The target is a GIY-YIG nuclease family protein from a Candidatus Bathyarchaeota archaeon.

Target sequence: MSEQKIWRLKTLKGVYVLVIQLSKNAEIRVGALGKLPLNKGTHLYVGSAQNGLEKRVERHFIREKRRFWHIDYLLENPATRIVTVFYKKAPKTSECVIAEAIGKRGEAVAGFGCSDCRCRSHLFRIDDYAFLRGFMNESQ

Starting nanobody (VHH), numbered sequentially along the chain: DVQLVESGGGLVQPGGSLRLSCAASESDFSIYYIAWYRQGPGEQRELVAVISDGGITSYADSVKGRFTISRDNAKNMVYLLMSNLRPEDTAVYYCNRPAFGPWGQGTQVTVSS

Structure prediction before any mutation:
């Protein structure tokens, strides 16, 4: 690994959207938020990283881990699968901007991921996420 | 970009075992999470197993208890040990960084009597 790639991994700031398929209806327990019923289908989760965007996204692929964020409680459910990830080099303030844009098109899971912001939610159920390709990079 | 090369596939009988290898062309991918995916005929690619840079592992339910992902940082290798193989494990297997790497050619695993 070149020194430049190591620096990039440690310092890249950005926002990301996880595209999550839930294969069946589920009820998940999310810390103090309690029990949340979720319908099967496509869900979008919006997050950010201040130090190491790529490593933050990689962490979401480990199902068995210490649960720190609301998203950790969802992703531990074996009915979930991350289908793809969108990302963008951007400041943390873009997180809620993206969440609001998604919220115009999808059904919010109220209060999810919102402990430190004024957004209604960072998790949405949505049928079509293709619009993200207009302003975010899609991973493969 | 890290280019990863898969090897170790082959034809095996049901109940058999096979070990797949994942190697980088560059000297060191020890700081990356590495995942194995598979894709059967006409199917979407599915995540099979993941190993973190610190050795924490995660598995799809369909392979839990039968497959083991491991890494050897001294050799710059990641492995997938597949045991008690079933016909439904037949697929092309790929190793990659979750979300971030280009796909290689993969290695074919065929489980057939």
């Amino acid at each position: 690994m070149s020194e430049q790639k190591i620096w990039r991994l440690k310092t890249l700031k950005g926002v990301y959207v996880l595209v999550i398929q839930l294969s069946k209806n589920a009820e998940i327990r999310v810390g103090a938020l309690g029990k949340l019923p979720l319908n099967k289908g496509t869900h979008l989760y919006v997050g950010s990283a201040q130090n190491g965007l790529e490593k933050r996204v990689e962490r979401h692929f480990i199902r068995e881990k210490r649960r720190f964020w609301h998203i950790d409680y969802l992703l531990e459910n074996p009915a979930t699968r991350i289908v793809t990830v969108f990302y963008k080099k951007a400041p943390k303030t873009s997180e809620c901007v993206i969440a609001e844009a998604i919220g115009k098109r999808g059904e919010a899971v109220a209060g999810f991921g919102c402990s430190d912001c004024r957004c209604r939610s960072h998790l949405f159920r949505i049928d079509d996420y293709a619009f993200l390709r207009g302003f975010m990079n899609e991973s493969q | 970009d890290v280019q990863l090369v898969e090897s170790g596939g082959g034809l095996v009988q049901p109940g058999g075992s096979l070990r797949l290898s994942c190697a980088a062309s560059e000297s060191d991918f020890s700081i990356y999470y590495i995942a194995w995916y598979r894709q059967g005929p006409g199917e979407q690619r599915e995540l099979v197993a993941v190993i973190s840079d610190g050795g924490i592992t995660s598995y799809a339910d369909s392979v839990k208890g039968r497959f083991t992902i491991s890494r050897d940082n001294a050799k710059n290798m990641v492995y997938l040990l597949m045991s008690n193989l079933r016909p439904e494990d037949t697929a092309v297997y790929y190793c990659n960084r979750p979300a971030f790497g280009p796909w290689g050619q993969g290695t074919q695993v065929t489980v057939s009597s």

All structures and effects on binding are computed predictions, and none has been measured experimentally.

## Mutant 1: S58Y

Binder S58, in CDR2, rests against target I62 and hydrogen-bonds to the backbone of R63. With tyrosine here, predicted affinity decreases sharply, and the starting design remains the current lead. The mutant cannot be placed reliably on the target, probably because a large ring does not fit where serine approaches the backbone so closely.

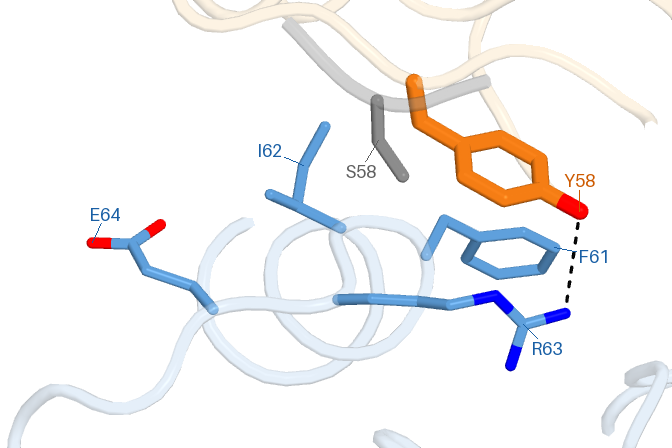
S58Y, with the old side chain in gray, the new one in orange and target F61, I62, R63 and E64 in blue. In every panel, a dashed line is a polar contact in that particular model; the text counts only contacts that most of the models share.

## Mutant 2: A99T

In CDR3, binder A99 touches target F61 and V85, while its backbone hydrogen-bonds to S139 and Q140. The threonine mutant is predicted to bind worse and is dropped. T99 contacts target V57, V85 and S139 but loses F61 and both hydrogen bonds, suggesting that a branched side chain displaces the loop.

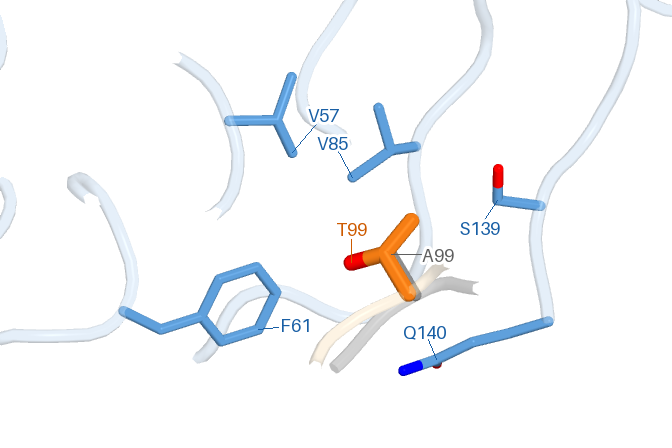
A99T among target V57, F61, V85, S139 and Q140.

## Mutant 3: E26K

This mutation reverses the charge of binder E26, a CDR1 residue with no persistent target contact. Predicted affinity is essentially unchanged, and glutamate stays. Lysine finds no lasting partner either, which may explain the indifference.

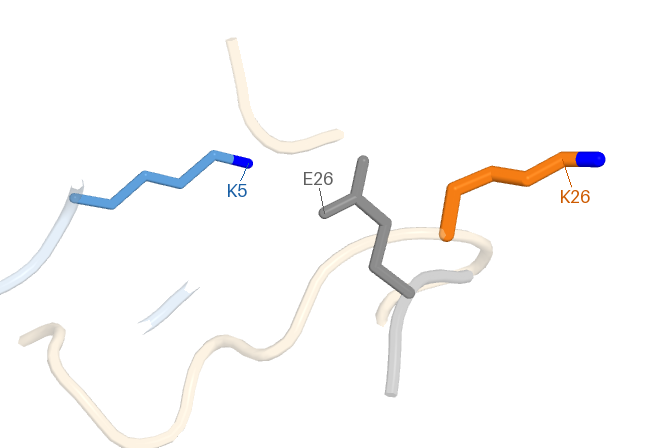
E26K shown with target K5.

## Mutant 4: I56R and A99I

Binder I56, in CDR2, only grazes target I62 and E64, whereas binder A99 contacts F61, V85, S139 and Q140. The double mutant underperforms in silico and is not kept. R56 remains peripheral, and I99 meets target V57 and V85, retaining the S139 hydrogen bond but losing F61 and Q140. The nanobody shifts, bringing its L47, S52 and P98 against target F61, I62 and E58, respectively, and drawing its F100 away from E58. Crowding at position 99 is plausible, although either mutation could contribute.

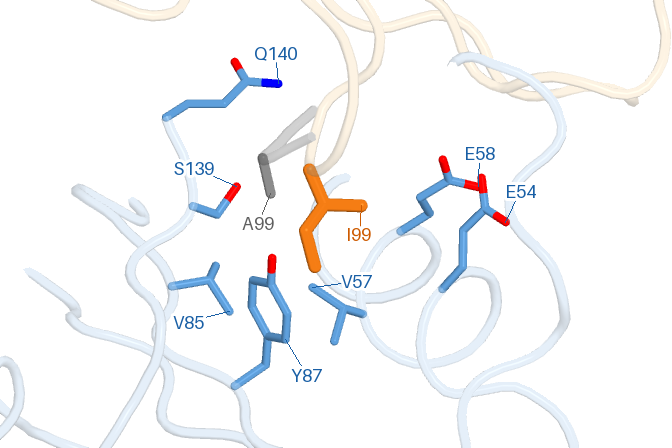
A99I with nearby target residues, including V57, V85, S139 and Q140.

## Mutant 5: G54D

Binder G54, in CDR2, has no stable contact with the target. Predicted affinity increases with aspartate, and this mutant becomes the current lead. D54 also lacks a regular partner, so contacts do not explain the gain. It might stiffen the loop or add longer-range attraction to basic target residues.

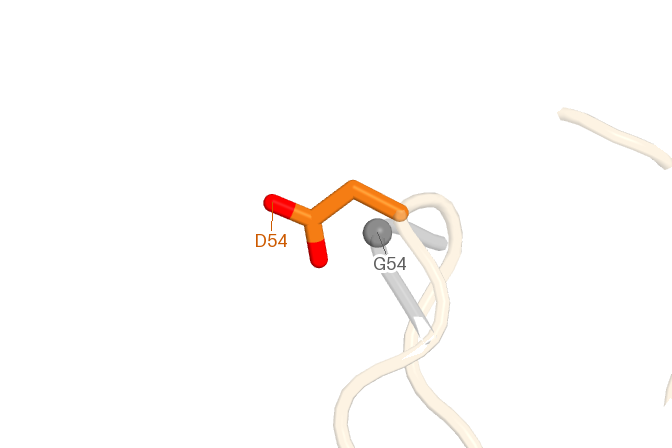
G54D, with no target residue near enough to be drawn.

## Mutant 6: I31Y

In the current lead, CDR1 residue I31 lies against M1, K5, I6 and L9 at the target's N-terminus. The modelled interface improves with tyrosine, which is carried forward alongside G54D. Y31 keeps contact with target M1 and I6, and its backbone gains a hydrogen bond to K55. The broad ring may seat CDR1 so that it bridges the N-terminal helix and the helix bearing K55.

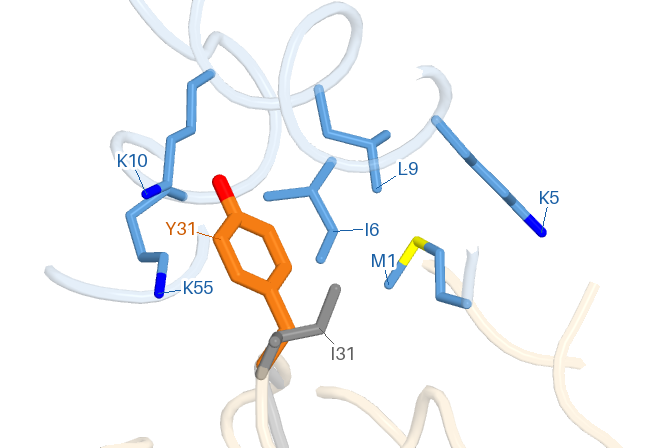
I31Y beside target M1, K5, I6, L9, K10 and K55.

## Mutant 7: Y31E

Glutamate replaces binder Y31, which touches target M1 and I6 and hydrogen-bonds through its backbone to K55. By the model, this mutant is far less likely to bind, so tyrosine stays. E31 merely brushes target L9 and K55, and binder D28 loses target M1, although binder P98 gains E58. A charged, flexible side chain is probably a poor substitute for a ring on this largely nonpolar patch.

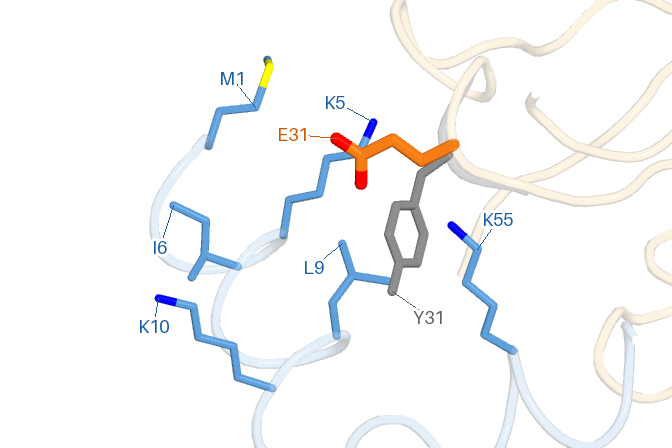
Y31E with target M1, K5, I6, L9, K10 and K55.

## Mutant 8: P98G and A99S

Binder P98 and A99 both lean on target F61, and A99 also touches V85 and makes a backbone hydrogen bond to S139. The mutant is predicted to bind much worse and is discarded. No dependable binding orientation emerges. Glycine may loosen CDR3, and serine may suit the hydrophobic surface poorly, but their effects cannot be separated.

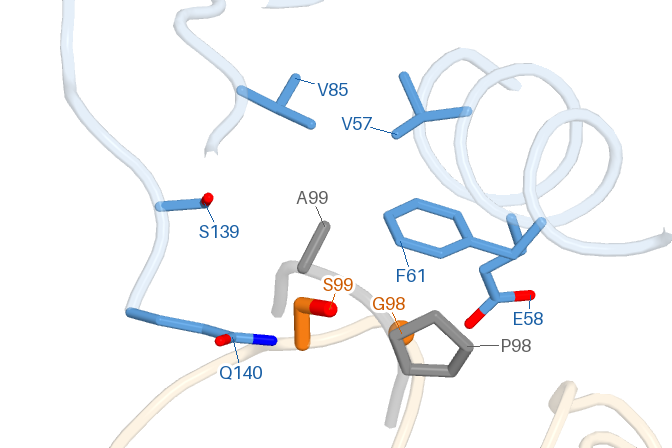
P98G and A99S laid onto the earlier design's pose, near target residues including F61, V85 and S139.

## Mutant 9: Y33L and A99F

Binder Y33, in CDR1, spans target K55, E58, R59 and I62, while binder A99 contacts F61, V85 and S139. The modelled interface deteriorates severely, and neither mutation is retained. L33 keeps target E58 and I62, with a backbone hydrogen bond to E58, but loses K55 and R59. F99 lies against target F61, I82, V83 and T84 and bonds backbone to backbone with Q140, while binder F100 leaves E58. Reduced helix coverage, excess bulk in CDR3 or both could be responsible.

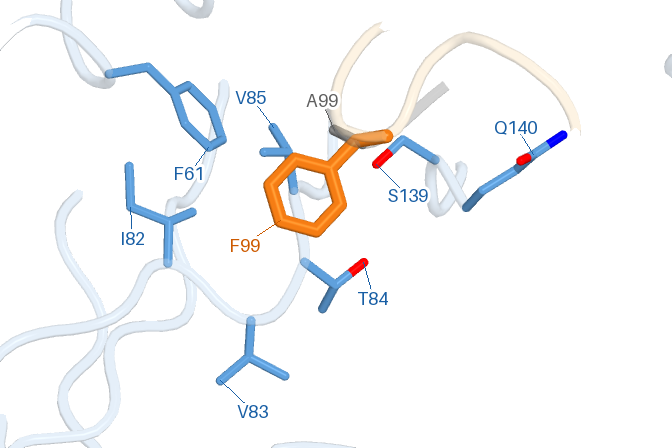
A99F among target F61, I82, V83, T84, V85, S139 and Q140.

## Mutant 10: Y31V and G101L

Binder Y31 engages target M1, I6 and K55, while G101, in CDR3, just reaches target Q140. This pair underperforms greatly in silico, leaving the current lead in place. V31 has only a glancing contact with target L9, and L101 still only skims Q140. The lost tyrosine contacts offer a likely explanation, though replacing glycine could also strain CDR3.

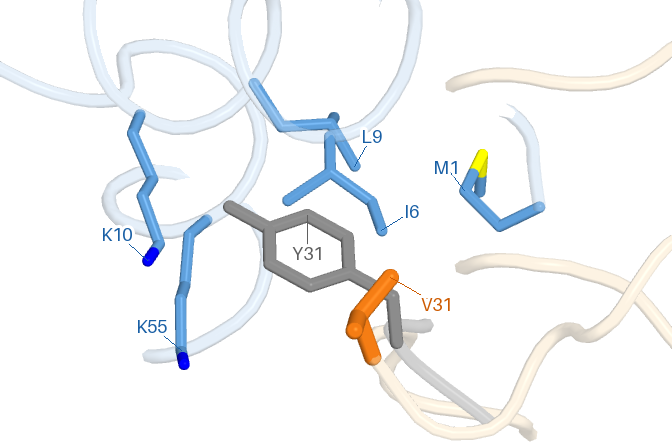
Y31V near target M1, I6, L9, K10 and K55.

## Mutant 11: S58I

Isoleucine replaces binder S58, the serine that touches target I62 and bonds to the R63 backbone. Predicted affinity decreases steeply, and serine is kept. As with tyrosine, the model finds no convincing placement. Both replacements are larger and lack serine's short reach to a hydroxyl, suggesting that this site needs a small hydrogen-bonding residue.

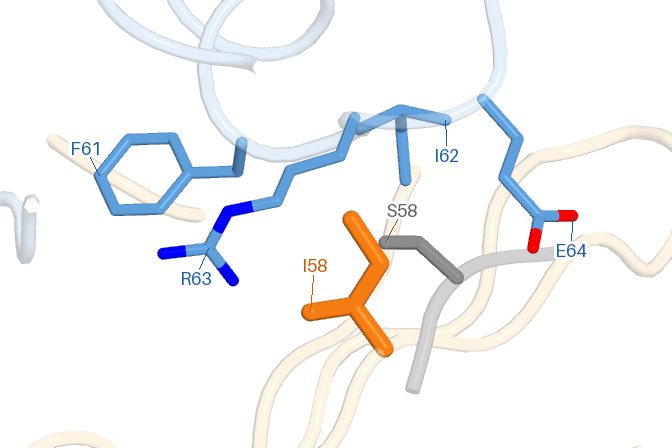
S58I with target F61, I62, R63 and E64.

## Mutant 12: Y31A and F100Y

Binder Y31 contacts target M1, I6 and K55, and F100, in CDR3, nestles among target E54, V57, E58 and Y87. The model rates the mutant much less likely to bind, and it is set aside. A31 only grazes target K55, Y100 loses the phenylalanine's contacts and merely brushes Q140, and binder D28 loses M1. The added hydroxyl may be hard to bury, but removing the ring at position 31 could also account for the decline.

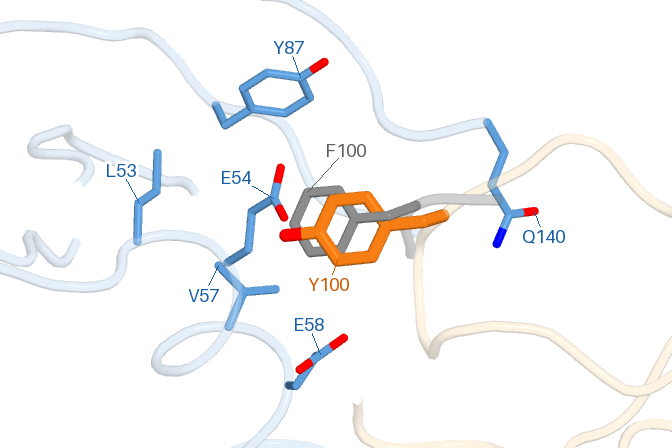
F100Y with target L53, E54, V57, E58, Y87 and Q140.

## Mutant 13: Y33N

Binder Y33, which covers target K55, E58, R59 and I62, becomes asparagine. The mutant is predicted to bind far worse, so tyrosine remains. N33 touches and hydrogen-bonds to target E58 alone; elsewhere, binder P98 gains E58 and binder A99 loses V85. A polar bond apparently cannot replace a ring lying across the helix.

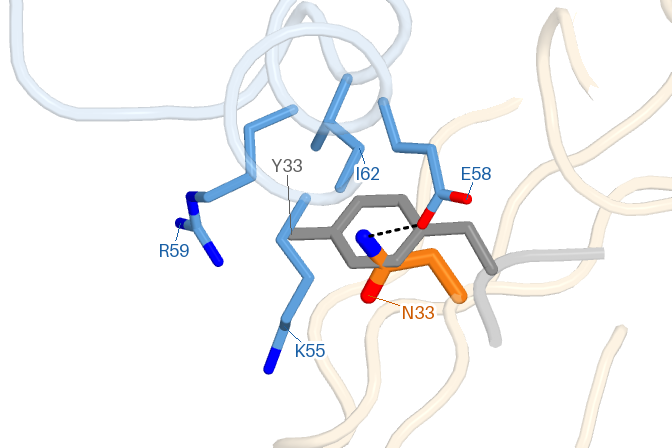
Y33N beside target K55, E58, R59 and I62.

## Mutant 14: A99I

Isoleucine now appears alone at binder position 99, where alanine contacts target F61, V85 and S139. The modelled interface deteriorates markedly, and alanine stays. I99 touches target V57, F61 and V85 but lacks the S139 hydrogen bond. Binder P98 gains target E58 as F100 loses it, and binder Y31 loses both M1 and its bond to K55. As with threonine, extra bulk seems to unseat CDR3, here with effects reaching CDR1.

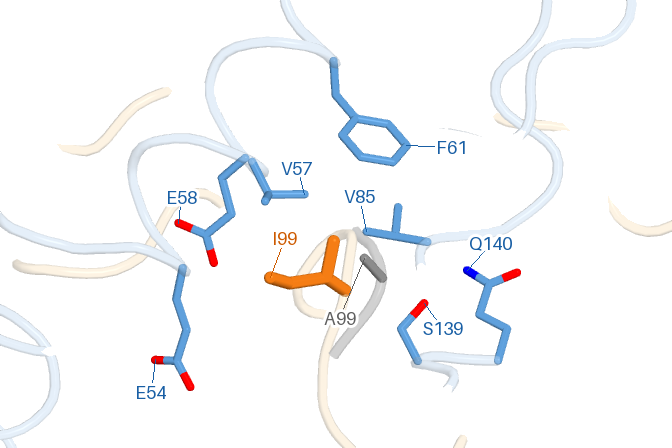
A99I among target residues including V57, E58, F61, V85 and S139.

## Mutant 15: D28F

Binder D28, in CDR1, rests on target M1. With phenylalanine, predicted affinity decreases, and the mutation is not adopted. F28 lies against target K5 and I6 instead, and binder Y31 loses M1. Removing a negative charge near target K5 may cost more than the ring provides.

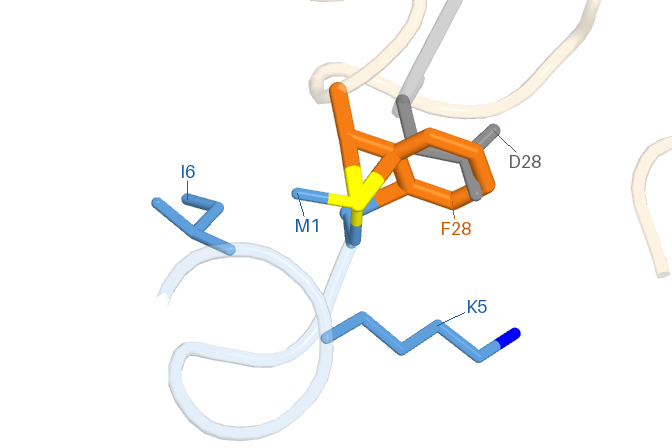
D28F near target M1, K5 and I6.

## Mutant 16: D28E and P102Q

Binder D28 touches target M1, while P102, in CDR3, has no consistent target contact. The double mutant outperforms the current lead in silico and replaces it. E28 reaches target S2, K5 and I6, Q102 lightly touches Q140, and binder Y31 again loses M1. Glutamate may help by extending to the helix while preserving the charge that phenylalanine removes. Replacing proline could also relax CDR3, so neither mutation can be credited alone.

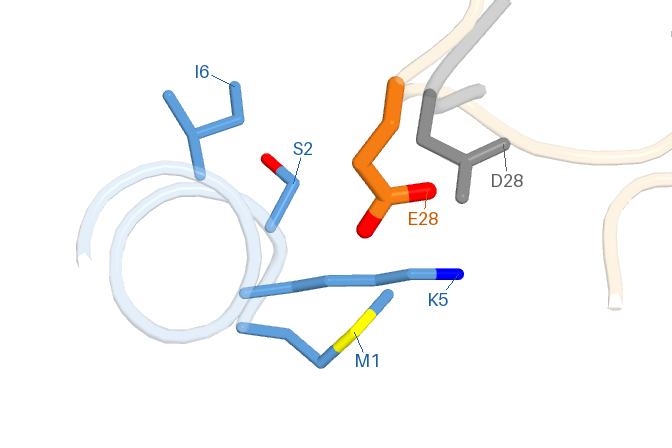
D28E beside target M1, S2, K5 and I6.

## Mutant 17: P98L

Leucine replaces binder P98, which sits against target F61. This mutant is far less likely to bind, by the model, and is not retained. L98 touches target E58 and F61, and binder S27 gains a hydrogen bond to the M1 backbone. However, binder Y33, V50 and A99 lose target R59, F61 and V85, respectively. Proline probably holds CDR3 in a shape that lets the surrounding residues fit.

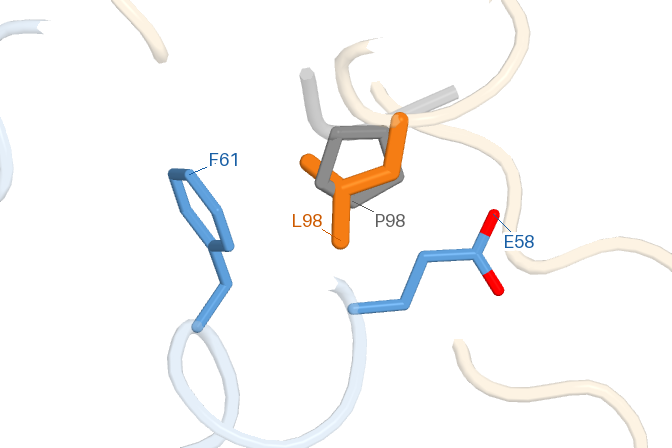
P98L with target E58 and F61.

## Mutant 18: D53Y

Binder D53, in CDR2, forms a salt bridge with target K55. The tyrosine mutant underperforms by a wide margin in silico, and aspartate stays. Y53 makes no sustained contact, and binder Y31 and Y33 also lose their hold on K55. The salt bridge may therefore position this lysine for CDR1 as well as supplying attraction.

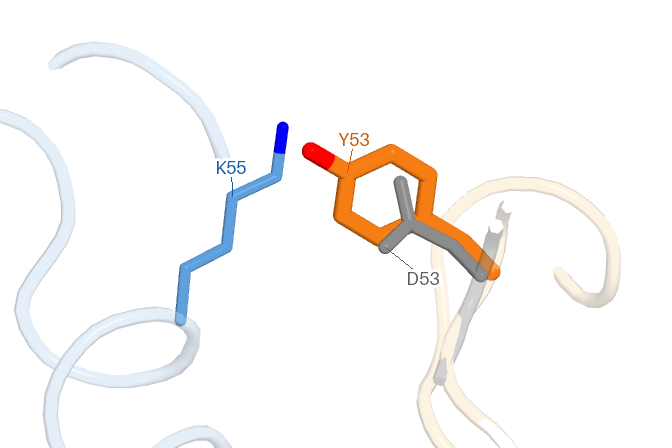
D53Y shown with target K55.

## Final design and target preferences

The best design is mutant 16, which carries D28E, I31Y, G54D and P102Q. It is predicted to bind far better than the starting nanobody, and its interface is modelled with confidence.

Final sequence: DVQLVESGGGLVQPGGSLRLSCAASESEFSYYYIAWYRQGPGEQRELVAVISDDGITSYADSVKGRFTISRDNAKNMVYLLMSNLRPEDTAVYYCNRPAFGQWGQGTQVTVSS

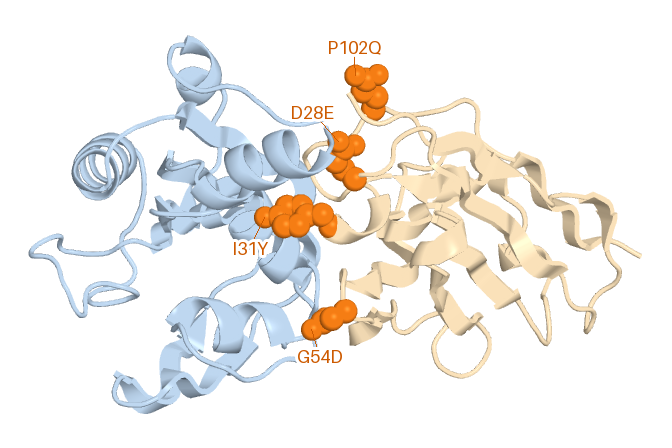
The final complex, with the target in pale blue, the binder in pale orange and side chains that differ from the start as orange spheres.

The predictions favor a binder that covers the target's E54 to I62 stretch with aromatic rings and matches its charges. Binder Y33 lies across K55, E58, R59 and I62, and binder F100 sits among E54, V57, E58 and Y87. An acidic residue at binder position 53 pairs with target K55. Binder R97 forms salt bridges with target E54 and E58, binder K64 pairs with E64, and binder V50 touches F61 and I62, although these positions are untested.

At the target's N-terminal helix, the model prefers tyrosine at binder position 31, which in the final design links I6, L9 and K10 with K55. It also favors aspartate at binder position 54, without a direct contact, and E28 together with Q102. Binder E26 pairs with target K5 in the final complex, though reversing its charge in the starting design makes little difference.

Where the fit appears tight, the predictions favor small or rigid binder residues: S58 against the target's R63 backbone, P98 against F61, and A99 against F61 and V85. They argue against adding bulk at these positions, removing the rings at 31 or 33, or giving up the salt bridge at 53, even when a replacement makes new contacts of its own.